Minibinder mutations against a shikimate kinase

The starting design was a 64-residue, three-helix minibinder set against shikimate kinase from a Halobacteriovoraceae bacterium.

Target: MNYFLCGFSGAGKSQYLKELRESEQYKNYLFFDLDDYIFSKLHGYSGLGEAIEDKGWEWFRSTEQDCLMELFDKENVWVALGGGTLNNELIKKLKNMNSVKGFWLNTDFETCWGRIEGDSNRPLVKKGKQALRELYLEREPLYKNFEKIFP

Starting design: MSRSERRRERVFQRIADRFGGSIERDFLRLTADALRAADVDIDFDAVTDDEVRELGRALVELAR

Here is the predicted structure of the unmutated complex.
Amino acid sequence: MNYFLCGFSGAGKSQYLKELRESEQYKNYLFFDLDDYIFSKLHGYSGLGEAIEDKGWEWFRSTEQDCLMELFDKENVWVALGGGTLNNELIKKLKNMNSVKGFWLNTDFETCWGRIEGDSNRPLVKKGKQALRELYLEREPLYKNFEKIFP
Amino acid sequence: MSRSERRRERVFQRIADRFGGSIERDFLRLTADALRAADVDIDFDAVTDDEVRELGRALVELAR
């Protein structure tokens, strides 16, 4: 059985998977952060931001879906998705995969914001709280398609 | 369009052009809204190409 974890940026998905990796229940599982997996296949970039600047958003979204399907061709994996990975088309595809089950890490916006702000000293990030709240509200319906879990 | 809005729009377009090989709605909307919220704190006439790249990469991080 393969699993994924969805949720907004700053929800704590990586930390949640780290705790699962240390548990007896999933000790035989492989654990992936989808963004890290994508980046591991790239060469000559300092991060995904530079790669998207060079190769474009269509490349990123296509590669994101291809990498996710590649991981789900394995057995016994947990995958943390990016905050923007899900869309209606991908959700339909995932729901039709009997070997895949998704979970939503339901971290509230204020907690997500606190982590995002704490990870950056950039003035634009600090001024972007309301813009990020709107993005959170737009994305939350996508996450609600999957079983809620509490951080 | 006010003087502040024209200055902000130019920075928005520089970011969109540098990072937009395709239309990514979340990125473009987040960029426009974040720049609007920062309007009183940023001298948009003084934004360098290096700052455009830095801002754009930060916004990509938030939008992806």

Binder helix 1 touched target Glu53, helix 2 ran along the target from Leu124 to Arg139, and helix 3 lay between target Trp57 and Leu124. The binder's last residue, Arg64, reached target Asp35. All structures, and all verdicts on whether binding rose, fell or held, were computed rather than measured. Each mutant was built on the current lead, initially the starting design, and every mutated residue was the binder's.

Mutant 1 had tryptophan in place of Phe19, lysine in place of Leu55 and methionine in place of Arg57. Phe19 had touched target Glu53, Leu55 had touched target Leu124, and Arg57 had formed a salt bridge with target Glu53. The mutant was predicted to perform far worse than the current lead. No reliable pose emerged; losing a charge pair and putting charge beside a leucine may both have hurt.

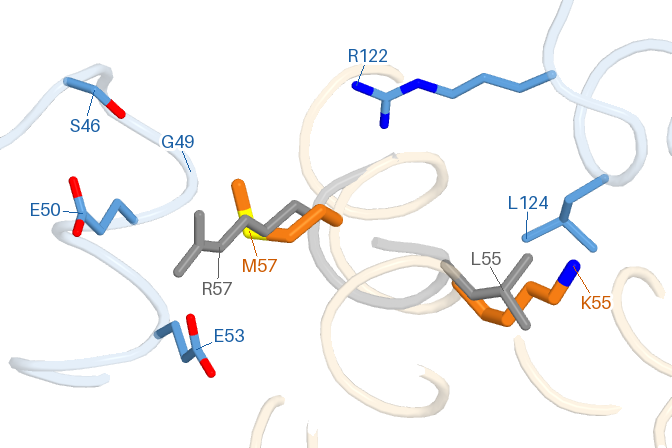
Methionine in place of Arg57 and lysine in place of Leu55 near target Glu53 and Leu124, with old side chains gray, new ones orange and target residues blue. Dashes in these pictures mark polar contacts in a single prediction; the description keeps to bonds found in a majority of the models.

Mutant 2 had lysine in place of Arg29, valine in place of Leu30 and leucine in place of Val60. The originals had met target Glu138, Ala131/Leu132 and Ile52/Trp57, respectively. With these mutations, recognition was expected to deteriorate sharply. The binder could not be placed confidently, perhaps because these hydrophobic contacts depended on exact shape.

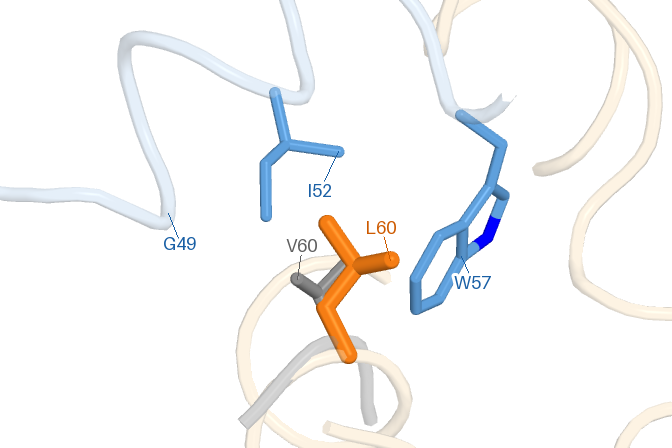
Leucine in place of Val60, with target Gly49, Ile52 and Trp57.

Mutant 3 had tyrosine in place of Asp33, phenylalanine in place of Arg53, and lysine in place of both Arg57 and Arg64. Asp33 had touched target Ala131, Arg53 had grazed target Glu53, and Arg57 and Arg64 had paired with target Glu53 and Asp35. The mutations decreased predicted affinity. Tyr33 hydrogen-bonded to target Glu134, Phe53 rested on target Glu53 and Lys64 kept the old contacts. Lys57, shorter than arginine, lost steady contact, a plausible cause.

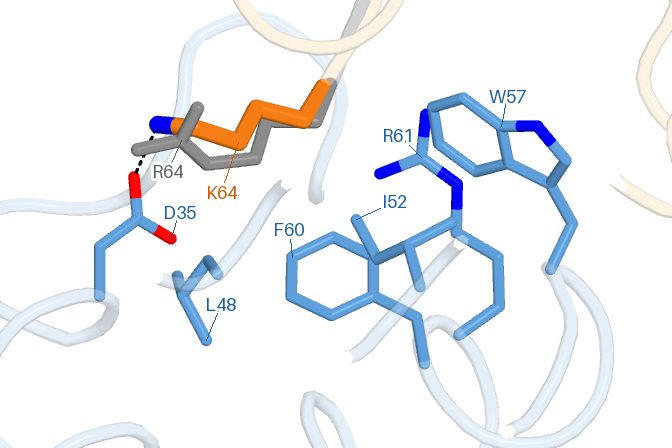
Lysine in place of Arg64, with target Asp35, Leu48, Trp57 and Phe60.

Mutant 4 had glutamine in place of Arg18, arginine in place of Glu54, alanine in place of Leu55 and phenylalanine in place of Leu59. Arg18 had paired with target Glu53, Glu54 had brushed target Arg122, and both leucines had touched target Leu124. The modelled effect on binding was strongly detrimental. The pose was uncertain; Arg54 may have repelled target Arg122, and Ala55 offered little to pack with.

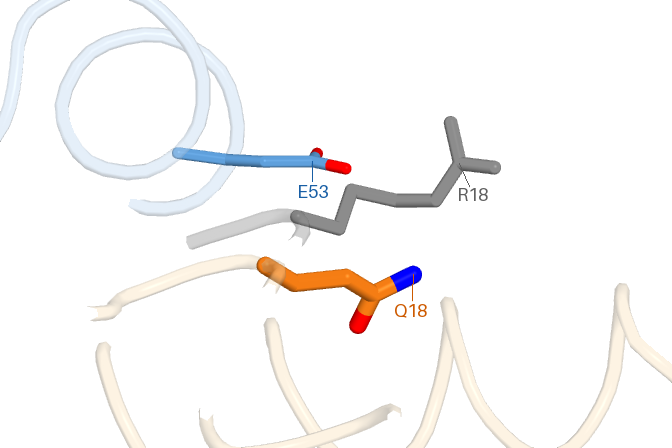
Glutamine in place of Arg18, with target Glu53.

Mutant 5 had valine in place of Phe27, lysine in place of Arg53 and methionine in place of Arg64. Phe27 had lain against target Trp57, Arg53 had grazed target Glu53, and Arg64 had bridged to target Asp35. The mutant was predicted to perform worse than the current lead. Val27 still reached the tryptophan and Met64 kept its backbone hydrogen bonds, but the lost salt bridge and missing aromatic ring probably outweighed new contacts nearby.

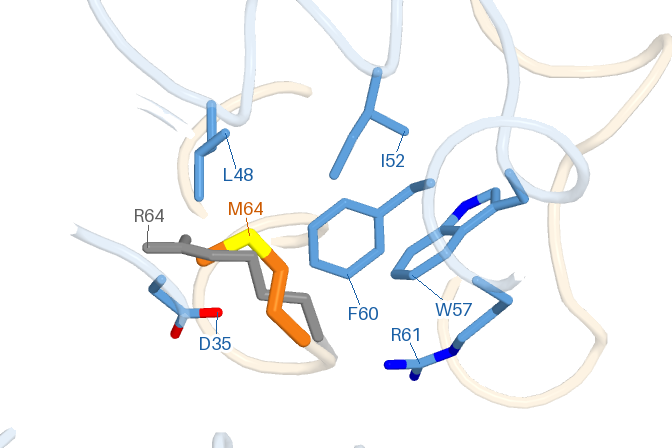
Methionine in place of Arg64, with target Asp35, Leu48, Ile52 and Phe60.

Mutant 6 had aspartate in place of both Glu24 and Leu35, and lysine in place of Arg64. Glu24 and Arg64 had paired with target Arg61 and Asp35, while Leu35 had barely reached target Leu124. Recognition was expected to deteriorate greatly. No dependable pose was found. Two mutations conserved charge, so suspicion fell on the acid replacing hydrophobic Leu35.

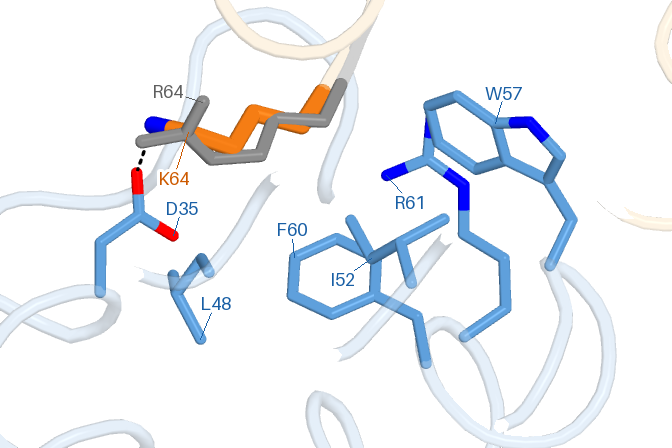
Lysine in place of Arg64, with target Asp35, Trp57 and Arg61.

Mutant 7 had proline in place of Ala34, isoleucine in place of Arg57, lysine in place of Ala58 and histidine in place of Leu59. Ala34 and Leu59 had touched target Leu124, Arg57 had paired with target Glu53, and Ala58 had met target Arg122. Computed affinity fell steeply. The binder had no settled placement; proline may have disrupted helix 2, and Lys58 brought like charges together.

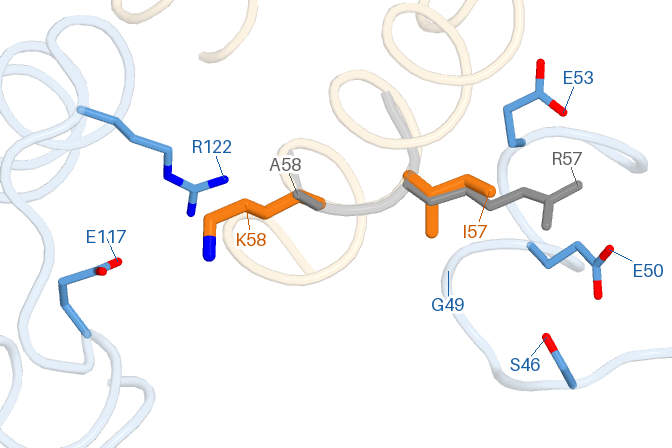
Isoleucine in place of Arg57 and lysine in place of Ala58, with target Glu50, Glu53 and Arg122.

Mutant 8 had alanine in place of Arg18, glutamine in place of Glu24 and valine in place of Ala63. Arg18 and Glu24 had formed salt bridges with target Glu53 and Arg61, and Ala63 had touched target Trp57. The predicted effect on binding was about neutral, and the lead was unchanged. Ala18 hardly reached the target, Gln24 hydrogen-bonded to target Arg61, and Val63 added a backbone bond to that arginine. Both salt bridges seemed dispensable, although the new bonds may have compensated.

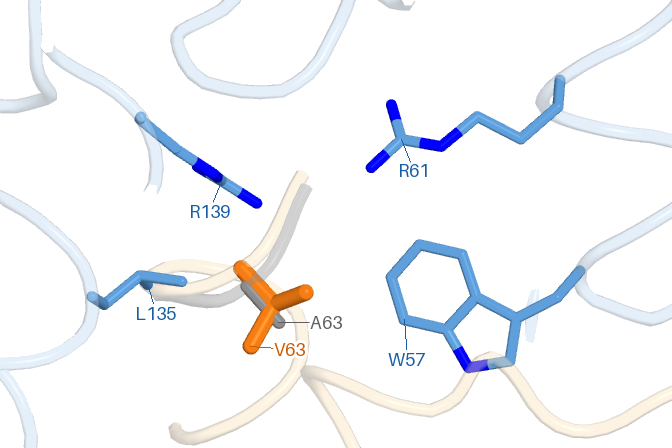
Valine in place of Ala63, with target Trp57, Arg61 and Arg139.

Mutant 9 had tyrosine in place of both Glu24 and Ala34, phenylalanine in place of Leu62 and alanine in place of Arg64. The originals had contacted target Arg61, Leu124, Leu132 and Asp35, respectively. The mutant was predicted to perform much worse than the current lead. No credible pose resulted. Three added rings may have crowded the interface while Ala64 vacated its pocket.

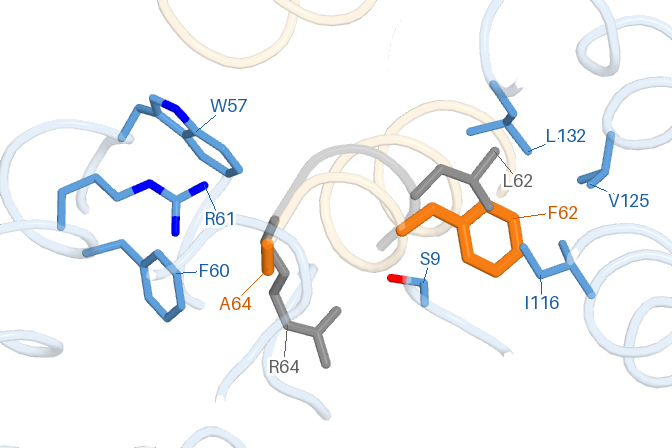
Alanine in place of Arg64 and phenylalanine in place of Leu62, with target Trp57, Phe60 and Leu132.

Mutant 10 had phenylalanine in place of Arg29, alanine in place of Leu30 and leucine in place of Val60. The originals had met target Glu138, Ala131/Leu132 and Ile52/Trp57, respectively. Recognition was expected to worsen markedly, and the pose was unresolved. As in mutant 2, a smaller residue 30 and a larger residue 60 came together, leaving either a possible cause.

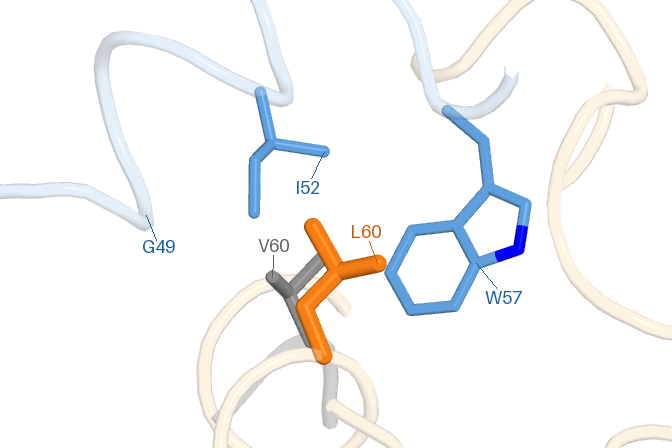
Leucine in place of Val60, beside target Ile52 and Trp57.

Mutant 11 had alanine in place of Ser22, aspartate in place of Glu24, valine in place of Ala34 and phenylalanine in place of Leu59. Ser22 had made no lasting contact, Glu24 had met target Trp57 and Arg61, and the other two had touched target Leu124. Predicted affinity increased greatly, and this became the current lead. Asp24 and Phe59 kept the old contacts, while Val34 also reached target Gly128 and binder Val60 reached target Gly49. Fuller hydrophobic packing around target Leu124 may explain the gain, though no mutation was isolated. Asp24 and Phe59 had also appeared in mutants 6 and 4, so their effects evidently depended on accompanying mutations or were masked by them.

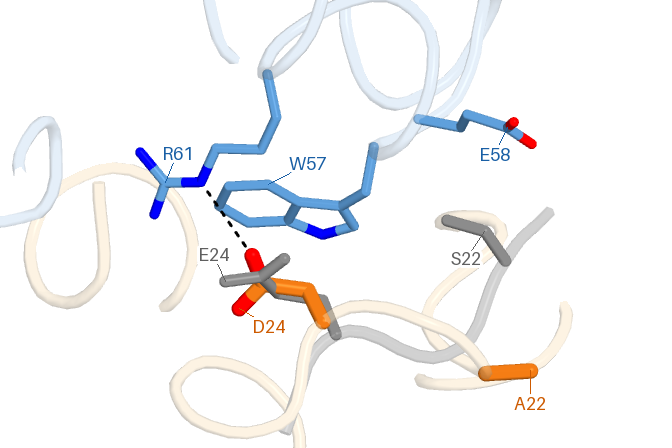
Aspartate in place of Glu24 and alanine in place of Ser22, with target Trp57, Glu58 and Arg61.

Mutant 12 had lysine in place of Arg18, leucine in place of Phe19, glutamate in place of Asp24 and tryptophan in place of Leu30. The first two had touched target Glu53, Asp24 had paired with target Arg61, and Leu30 had rested on target Ala131 and Leu132. The computed effect on binding was very unfavorable. No trustworthy pose remained; tryptophan may have been too bulky for a site that seemed to fit leucine closely.

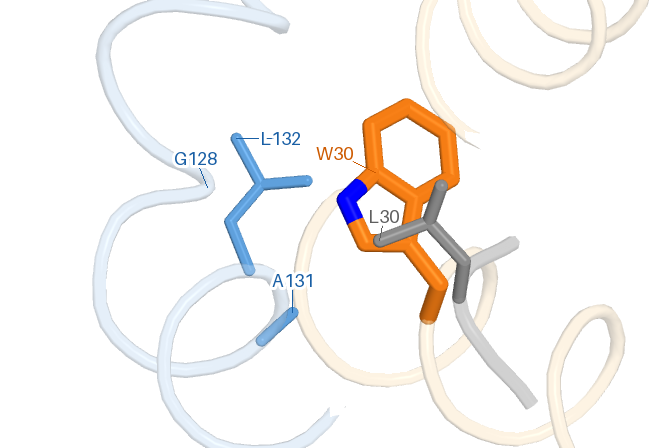
Tryptophan in place of Leu30, with target Gly128, Ala131 and Leu132.

Mutant 13 had valine in place of Phe12, leucine in place of Arg18 and tyrosine in place of Leu55. Phe12 had lacked steady target contact, Arg18 had paired with target Glu53, and Leu55 had touched target Leu124. The mutant was predicted to outperform the current lead and replaced it. Leu18 packed against target Glu53 without a salt bridge, and Tyr55 stayed on target Leu124. Binder Phe19, Leu35 and Glu54 gained contacts with target Ile52, Leu124 and Arg122, respectively, suggesting a snugger overall fit.

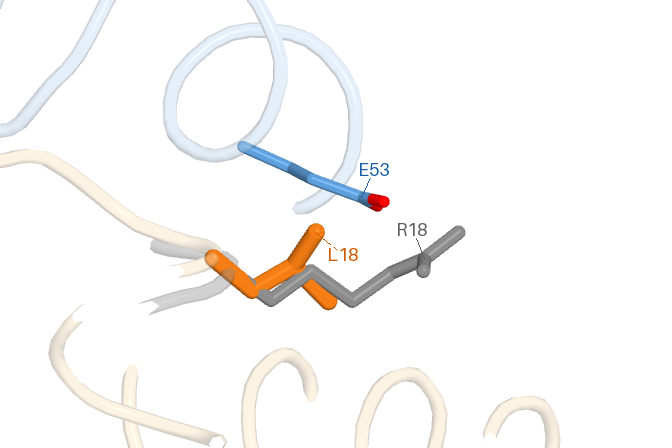
Leucine in place of Arg18, with target Glu53.

Mutant 14 had phenylalanine in place of Leu30, alanine in place of Leu35 and serine in place of Ala63. The originals had packed against target Ala131/Leu132, Leu124 and Trp57, respectively. Recognition was expected to decline severely. The binder's position was doubtful, possibly reflecting crowding at 30, a gap at 35 or added polarity at 63.

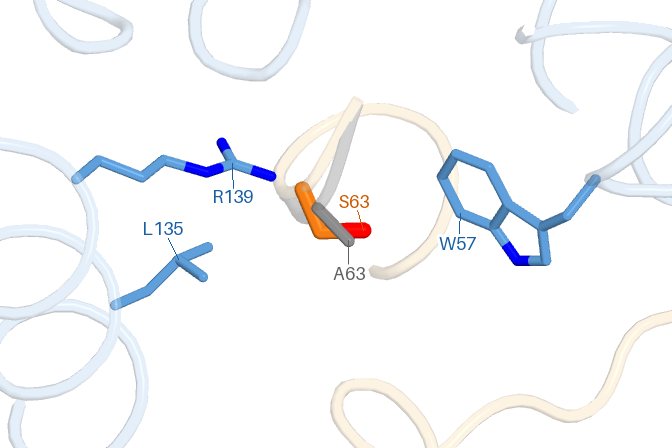
Serine in place of Ala63, with target Trp57, Leu135 and Arg139.

Mutant 15 had arginine in place of Phe19, phenylalanine in place of Leu30 and tyrosine in place of Arg53. Phe19 had touched target Ile52 and Glu53, Leu30 had touched target Ala131 and Leu132, and Arg53 by now paired with target Glu53. Modelled affinity dropped sharply, with no convincing pose. Phe30 was again suspect, as was a charge beside target Ile52.

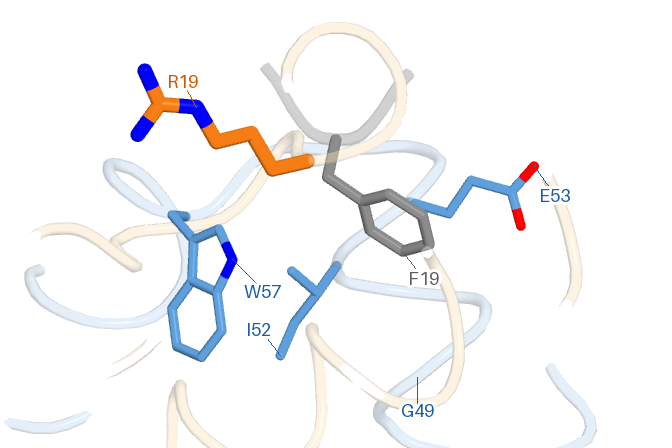
Arginine in place of Phe19, overlaid on the current lead's pose, with target Ile52, Glu53 and Trp57.

Mutant 16 had isoleucine in place of Phe19, asparagine in place of Asp33 and leucine in place of Ala63. Phe19 had lain on target Ile52 and Glu53, Asp33 had skimmed target Ala131, and Ala63 had touched target Trp57. The predicted effect on binding was highly detrimental. Ile19 shifted to target Gly56 and Trp57, Asn33 bonded to target Glu134, and Leu63 reached target Leu135. However, binder Asp24 and Asp26 lost their salt bridges and Arg64 left target Trp57, so the larger Leu63 may have displaced its neighbors.

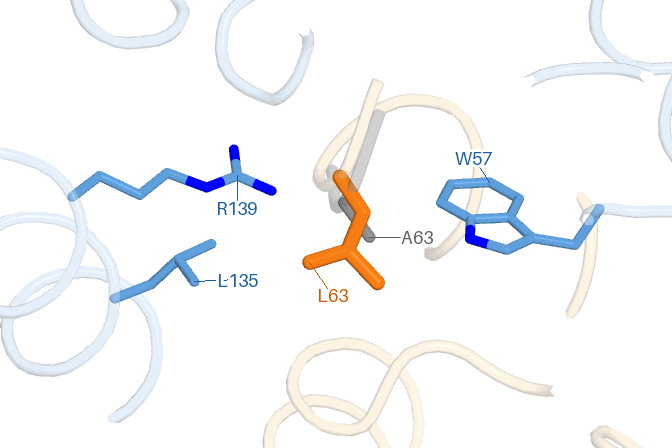
Leucine in place of Ala63, with target Trp57, Leu135 and Arg139.

Mutant 17 had threonine in place of Ala22, glycine in place of Asp33 and valine in place of Leu35. Ala22 and Asp33 had only brushed target Trp57 and Ala131, while Leu35 had packed on target Leu124. The mutant was predicted to perform worse than the current lead. Thr22 reached target Glu58, but Val35 lost steady contact and binder Ala63 left target Trp57. Reduced packing and a glycine-loosened helix were plausible causes.

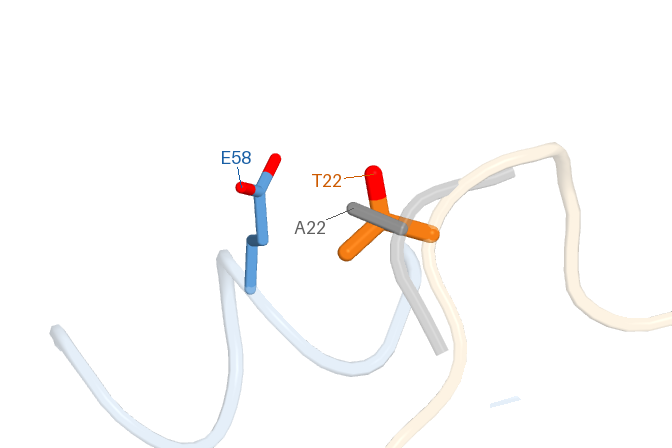
Threonine in place of Ala22, with target Glu58.

The best design was mutant 13, predicted to bind far better than the start. It carried Ala22, Asp24, Val34 and Phe59 from mutant 11, plus Val12, Leu18 and Tyr55.

Final design: MSRSERRRERVVQRIADLFGGAIDRDFLRLTADVLRAADVDIDFDAVTDDEVREYGRAFVELAR

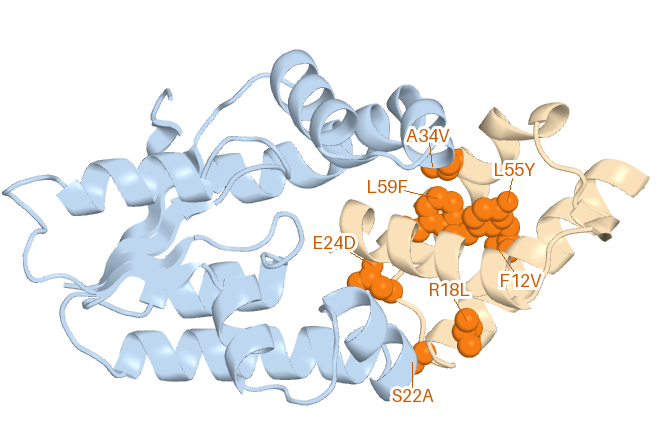
The final complex, with the target pale blue, the binder pale orange and side chains that differ from the start as orange spheres.

The predictions favored hydrophobic packing around target Leu124, supplied by binder Val34, Leu35, Tyr55 and Phe59, and around target Ile52 and Trp57, supplied by binder Phe19, Phe27, Val60 and a small residue at 63. They favored leucine at binder position 30, against target Ala131 and Leu132: every mutant with a larger or smaller residue there scored far worse.

Among charged contacts, they favored keeping binder Arg64 on target Asp35 and binder Arg57 on target Glu53. Binder Asp24, Asp26 and Arg29 complemented target Arg61, Arg139 and Glu138, whereas position 18 needed no charge. Since mutations always came in groups, these preferences remained inferences. The predictions argued against charge in the hydrophobic patches, proline or glycine in helix 2, shortening Leu35, and leucine at 60 or 63.